# Tuning a minibinder against an ASCH domain protein

The surface this binder covers is a patch of loops and strands on an ASCH domain-containing protein from the Terrabacteria group. One stretch offers exposed backbone groups, a glutamine and a run of tyrosines. A neighboring stretch is rich in positively charged side chains.

Target sequence: MKEKIIVISILSYYAKQIFAGTKHFEFRKSPIKNEDLNKPVYVYSAKEDKKIIGKFEVSKVHKGNLDEILKITGYDKRQDKGEIENYFKNSETCFALELSCVNKFTCPLSLSEMRKIQSNITMPQYYTYIYSNNPLFDKIKKLK

Starting binder, 78 residues: MTREEKVAFFREVAETMKDEDLTAEQAVNKVVQALEVLDSPPSEQEKRRMAARFRASGGKDQDRVAFRLMMDYLEANA

Folding the sequences together gives this model.
Amino acid sequence: MKEKIIVISILSYYAKQIFAGTKHFEFRKSPIKNEDLNKPVYVYSAKEDKKIIGKFEVSKVHKGNLDEILKITGYDKRQDKGEIENYFKNSETCFALELSCVNKFTCPLSLSEMRKIQSNITMPQYYTYIYSNNPLFDKIKKLK
Amino acid sequence: MTREEKVAFFREVAETMKDEDLTAEQAVNKVVQALEVLDSPPSEQEKRRMAARFRASGGKDQDRVAFRLMMDYLEANA
Repeated sequence: MKEKIIVISILSYYAKQIFAGTKHFEFRKSPIKNEDLNKPVYVYSAKEDKKIIGKFEVSKVHKGNLDEILKITGYDKRQDKGEIENYFKNSETCFALELSCVNKFTCPLSLSEMRKIQSNITMPQYYTYIYSNNPLFDKIKKLK
Repeated sequence: MTREEKVAFFREVAETMKDEDLTAEQAVNKVVQALEVLDSPPSEQEKRRMAARFRASGGKDQDRVAFRLMMDYLEANA
């Protein structure tokens, strides 16, 4: 079975909060698979940044309605609660990915650099796998 | 992932494509990435058909085309 790494796309506004240590959950409308828990997840900081800037692991997936998720994550007491409420405004089921092992890289990898290695590479809309036969696999795994 | 969670995953993937100016090949790559997460990698011939679908749309409604393609895969592999 081919070895793989996990890449997730997060808007740079929220990615900065994660690696600054002020955001401990990632909110999504679907879970990640159980087999992907507690494995390195490389973060593509999207839009304004366009770089893989660090990694974390997902230790747990919380599932519930909005009120349950806000309470579990402590966002019910945060000033930015409204951003999460707006994201989930049409959702009955909400997911919060609990983050651990957060590590910001000193030498990020830009999309431009990745495209010099694989010209047709696109970053995921949520998350994806990059397998060991992909020329980017070793490049990404070596980031520190 | 339940069927409902897979549909939510596909919807989230498709919705984020609305403001991207993607080539047909880039749009196919986004769909392929989502299908690979669900252990449903498309064949090379299937990828070519997807590219033709995105080209026929003229770069319009890529989110709707992508969602339809992913749902078709879910139904065919159910």

The binder's first two helices do most of the covering. Helix 1 lies against target R28 to P31 and Q125 to Y127, while helix 2 follows the target from N120 to Y129. Every structure and effect described here is computed, not measured. Each mutant is made from the best design so far and compared with it, and its mutations carry forward only if it comes out ahead.

## T16Y, Q33T and E36Y

With T16Y, Q33T and E36Y introduced, predicted affinity falls sharply. Beforehand, binder T16 hydrogen-bonds to target Q125, binder Q33 hydrogen-bonds to target T122, and binder E36 grazes target Y129 and Y131. The mutant cannot be placed reliably, so its contacts are unknown and no single mutation can be blamed.

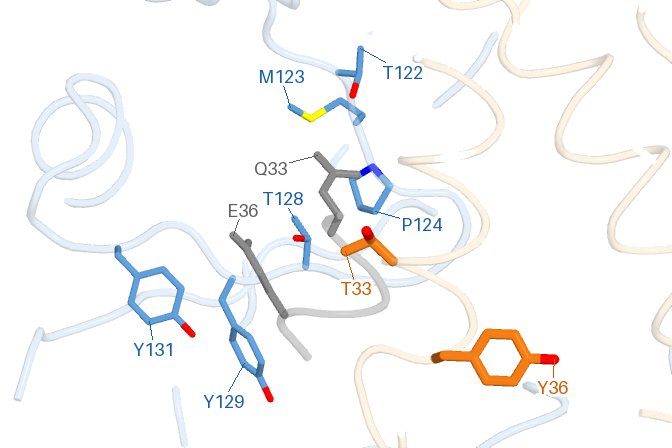
Q33T and E36Y near target T122, P124, Y129 and Y131, with old side chains gray, new ones orange and target residues blue. The close-ups each come from a single predicted structure, whose polar contacts are dashed; some don't hold up in repeat predictions, and the text doesn't count them.

## E15A

With E15A in place, the binder is predicted to underperform the starting design. Binder E15, on helix 1, only brushes target K29, and the mutant's position on the target is uncertain. Alanine may give up a loose attraction to that lysine.

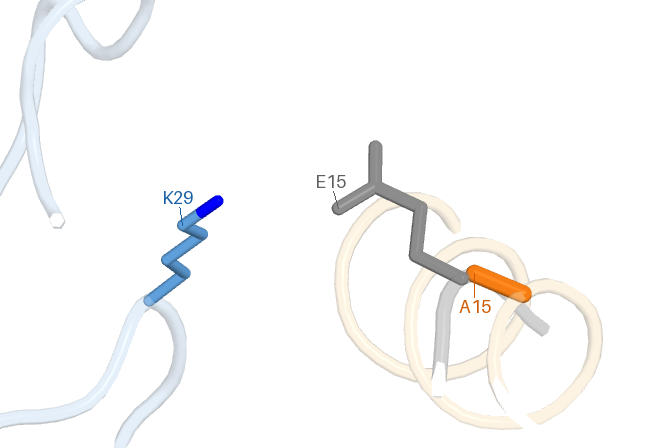
E15A beside target K29.

## K30Q

The predictions class K30Q as strongly affinity-enhancing. On binder helix 2, the lysine rests against target Q125 and hydrogen-bonds to the backbone of target M123. Glutamine keeps both contacts and adds a hydrogen bond to the backbone of target Q125.

An amide can both donate and accept hydrogen bonds, whereas lysine's side chain only donates, which probably makes glutamine the better partner for exposed backbone. This mutant becomes the best design so far.

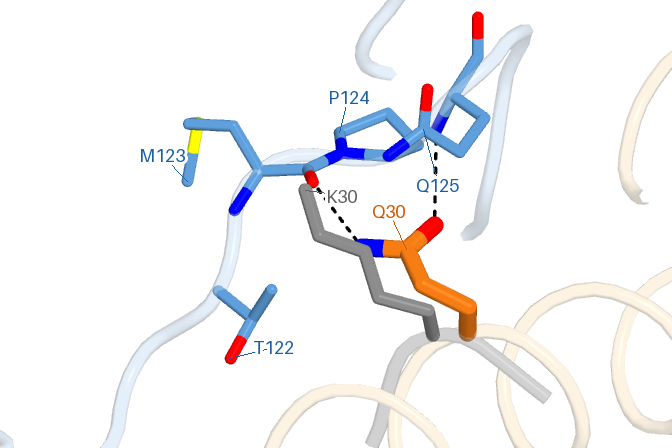
K30Q beside target T122 to Q125.

## F9M, A24P and R64K

Under F9M, A24P and R64K, the interface is expected to weaken. Binder F9, on helix 1, lies against target Y126 and Y127, but methionine reaches only Y126. Binder E12 also loses contacts with target R28 and S30. Binder positions 24 and 64 make no lasting target contact before or after, though they could affect the fold.

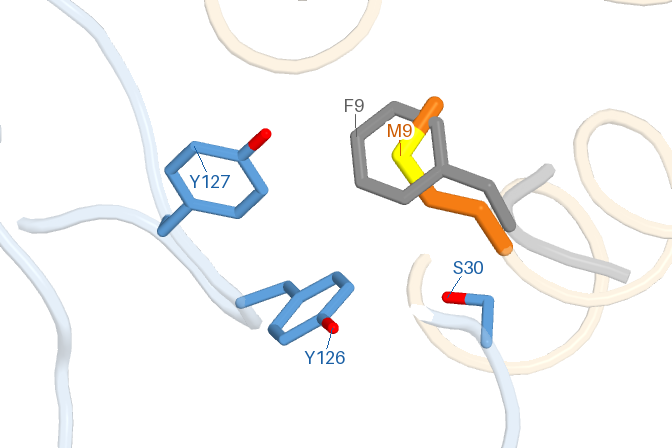
F9M near target S30, Y126 and Y127.

## A8E, E25R and D39A

With A8E, E25R and D39A, the binder is predicted to hold the target less tightly. The longer side chains at binder positions 8 and 25 settle against target K29 and N120, respectively. However, binder D39's salt bridge to target K33 disappears, and binder E12 loses part of its hold on target R28 to S30. These losses may outweigh the added packing.

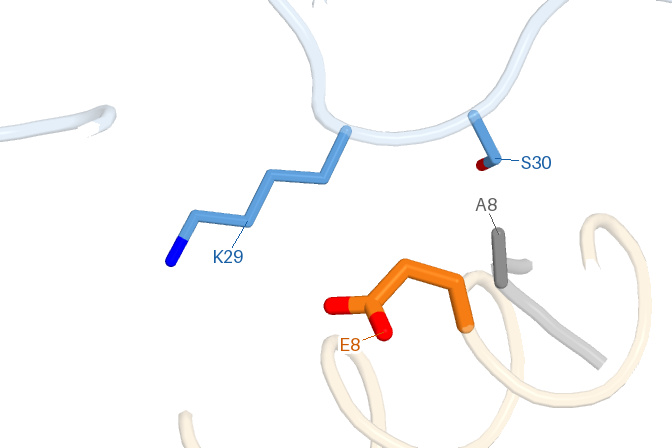
A8E beside target K29 and S30.

## L22Q, Q30T and Q33T

As far as predicted binding goes, L22Q, Q30T and Q33T together are highly detrimental. Binder position 22 stays at the fringe. Binder position 30 trades its hydrogen bonds to the backbone of target M123 and Q125 for bonds to target T122 and Y126. Binder position 33 loses target T122 and P124, keeping only T128. Threonine may be too short to reproduce either glutamine's contacts.

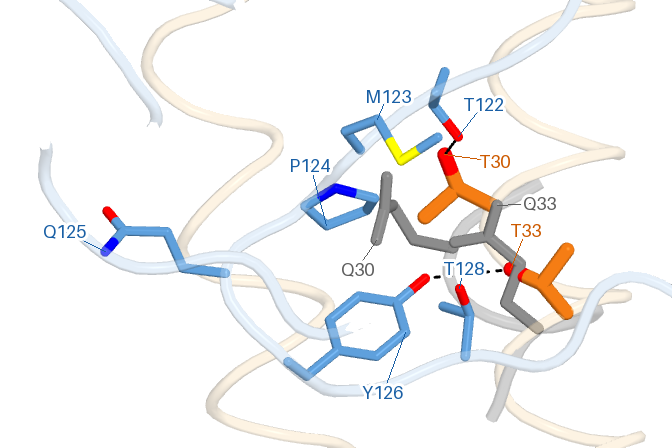
Q30T and Q33T beside target T122 to Y126 and T128.

## V13L, M17N and Q33W

With V13L, M17N and Q33W introduced, computed affinity holds about steady. The binder's new tryptophan spreads across target I121 to P124 and T128, and its leucine reaches target Y126 as well as Q125. In exchange, binder position 33 loses its hydrogen bond to target T122, and binder position 17 lets go of target Q125. Gains and losses may cancel, and none of these mutations is kept.

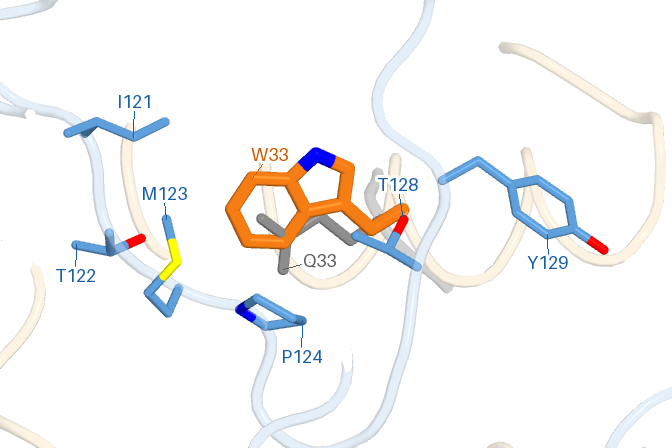
Q33W near target I121 to P124, T128 and Y129.

## E12D, T16Q and E25L

With E12D, T16Q and E25L in place, the binder is predicted to fall short of the best design so far. Binder E12, on helix 1, hydrogen-bonds to the backbone of target K29 and S30 and to the side chains of target S30 and Y87. Aspartate has the same charge but is one carbon shorter and only skims this site, suggesting that reach matters. Binder Q16 still engages target Q125, and binder position 25 remains marginal.

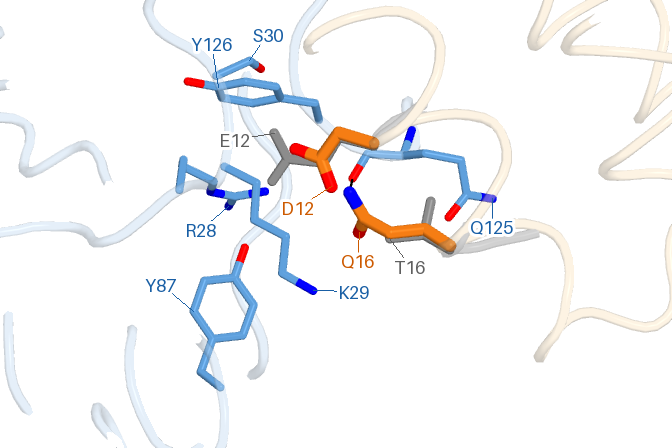
E12D and T16Q near target R28 to S30, Y87, Q125 and Y126.

## E5I, E12I and E36H

The predictions class the E5I, E12I and E36H mutant as strongly affinity-reducing. No dependable bound arrangement emerges, so any explanation rests on the old contacts. Isoleucine can reproduce neither binder E5's salt bridge to target K63 nor binder E12's side-chain hydrogen bonds. Binder E36 has little contact to lose.

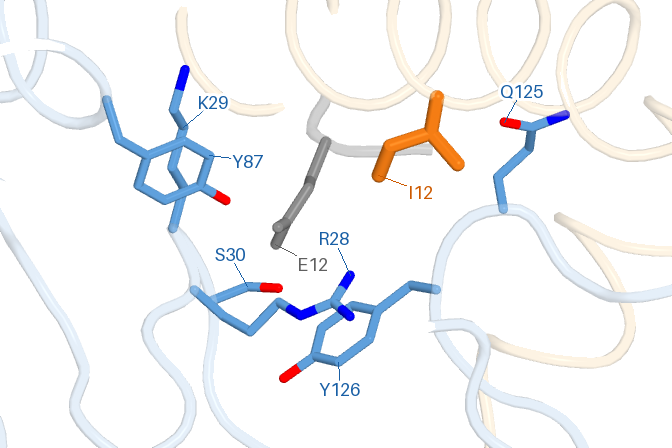
E12I laid onto the earlier design's pose, near target R28 to S30, Y87 and Y126.

## M50Q

Under M50Q, the modelled interface becomes weaker. Binder position 50 is on helix 3 and has no steady contact with the target as either residue. The contacts do not explain this result.

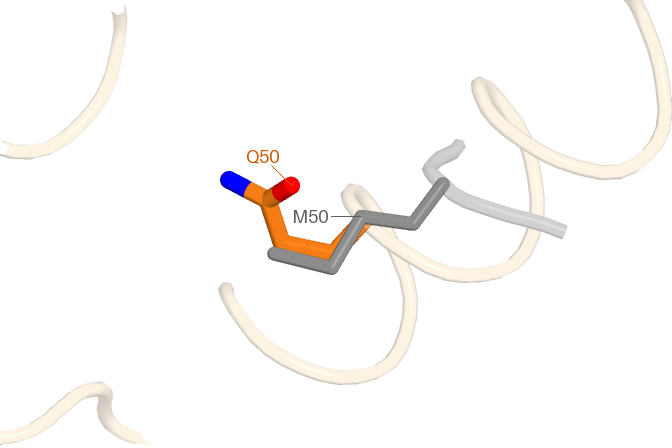
M50Q, with no target residue close enough to draw.

## E5K, E15R and N29I

With E5K, E15R and N29I, the binder is expected to bind far less tightly. In the best design so far, binder E5 and E15 form salt bridges with target K63 and K29, respectively, and binder N29 leans on target T122. The mutant's placement is uncertain, but positive charges facing those lysines would plausibly turn attraction into repulsion.

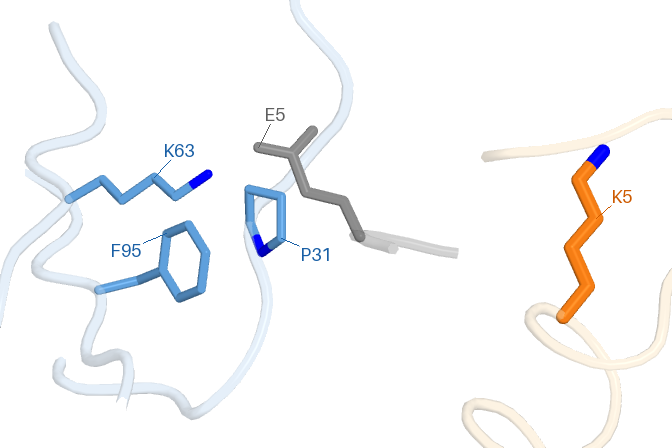
E5K laid onto the earlier design's pose, near target P31, K63 and F95.

## F9M

For predicted binding, F9M alone is detrimental. Methionine again touches target Y126 but misses Y127, and binder E12 loses its contact with target R28 and its bonds to the backbone of target K29 and S30. The phenyl ring seems both to span the tyrosines and to help seat the nearby glutamate.

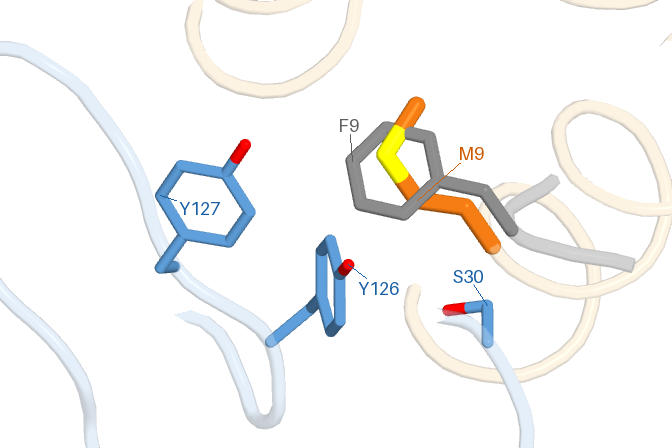
F9M beside target S30, Y126 and Y127.

## V13E

With V13E introduced, predicted affinity drops. On binder helix 1, valine simply rests against target Q125. Glutamate adds contact with target P124 and hydrogen bonds to the backbone of target Q125 and Y126. Yet neighboring binder E12 loses its bonds to the backbone of target K29 and S30, so the new contacts may come at the expense of more useful ones.

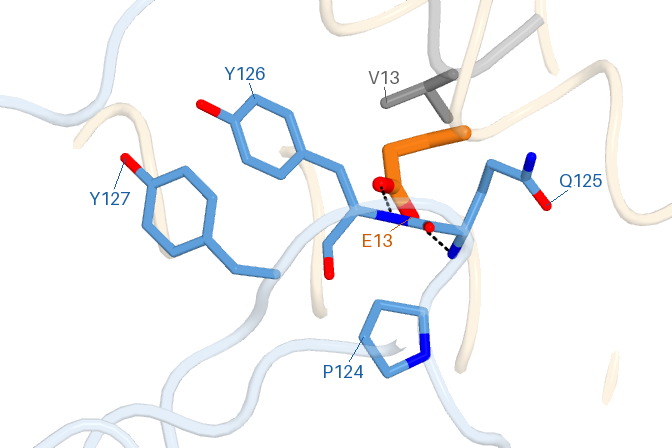
V13E beside target P124 to Y127.

## E12Q, Q30A and Q33T

With E12Q, Q30A and Q33T in place, the binder is predicted to trail the best design so far. Binder Q12 still hydrogen-bonds to the side chains of target S30 and Y87 but no longer to the nearby backbone. Binder A30 loses the bonds to target M123 and Q125, and binder T33 only grazes target T128. All three give up side-chain bonds to target backbone, a likely shared cost.

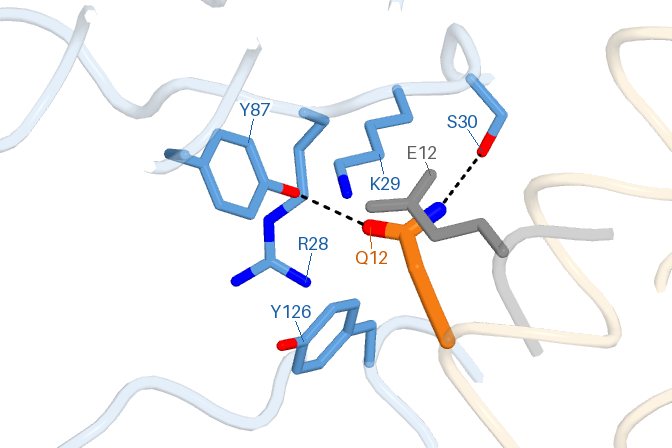
E12Q near target R28 to S30, Y87 and Y126.

## T16G, L38A and S40H

The predictions class T16G, L38A and S40H together as affinity-enhancing. Glycine gives up binder T16's hydrogen bond to target Q125 and hardly meets that residue, while binder positions 38 and 40 have no persistent target contact before or after.

Binder D39 no longer sits near the like charge of target E35, which may help, but binder E5 also loses its salt bridge to target K63. The contacts offer no clear explanation. All three mutations carry forward.

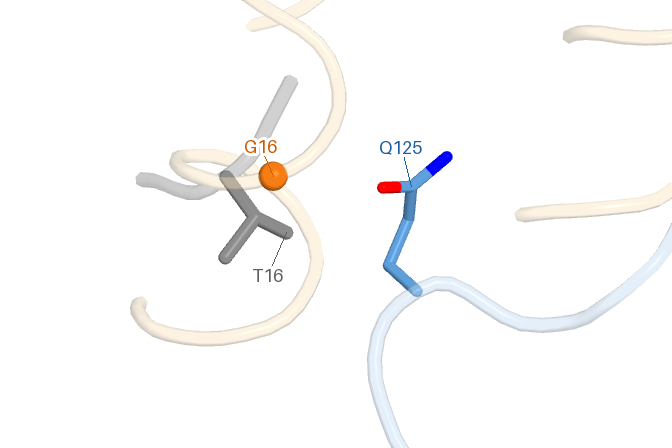
T16G beside target Q125.

## G16N, Q33K and D39T

Under G16N, Q33K and D39T, the interface is predicted to lose strength. Binder N16 gains a hydrogen bond to the backbone of target Q125, and the binder's new lysine keeps the bond to target T122 while adding packing. However, D39T removes the salt bridge to target K33. That loss, along with extra positive charge facing an already basic target surface, may be responsible.

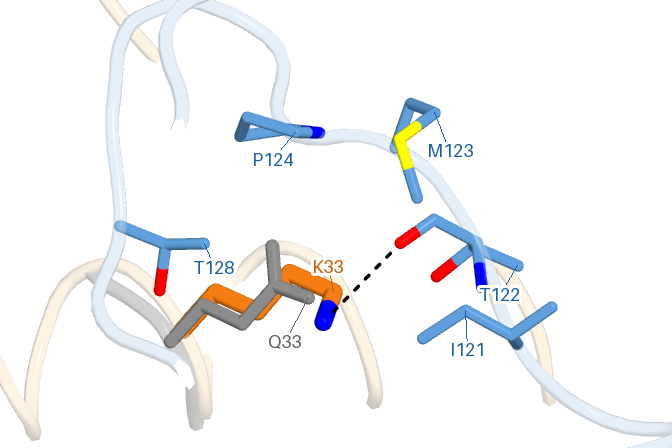
Q33K near target I121 to P124 and T128.

## The resulting design

The best design overall carries K30Q, T16G, L38A and S40H, and it is predicted to bind far better than the start, with a confidently modelled interface.

Final sequence: MTREEKVAFFREVAEGMKDEDLTAEQAVNQVVQALEVADHPPSEQEKRRMAARFRASGGKDQDRVAFRLMMDYLEANA

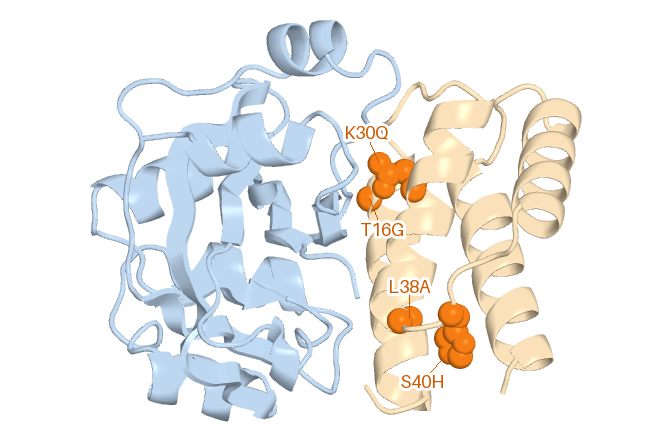
The final complex, with the target pale blue, the binder pale orange and side chains that differ from the start as orange spheres.

## What this target wants from a binder

The predictions favor polar side chains that reach the target's exposed backbone. The clearest case is glutamine at binder position 30, bonding to target M123 and Q125. Glutamate at binder position 12 plays a similar part at target K29 and S30 and also bonds to target Y87. Every mutant replacing it fares worse, although each carries other mutations too.

At binder position 9, the predictions prefer phenylalanine to methionine against target Y126 and Y127. They also lean toward acidic residues facing lysines, with binder E15 at target K29 and binder D39 at target K33. Binder position 33 keeps glutamine, though tryptophan is tolerated in one combination. Binder V37 supplies nonpolar contact with target Y127 to Y129, but no mutant tests it.

The predictions argue against shortening binder positions 12, 30 and 33, removing or reversing the acidic charges that face target lysines, and adding contacts that unseat binder E12. A new contact is best judged together with what the rest of the interface gives up for it.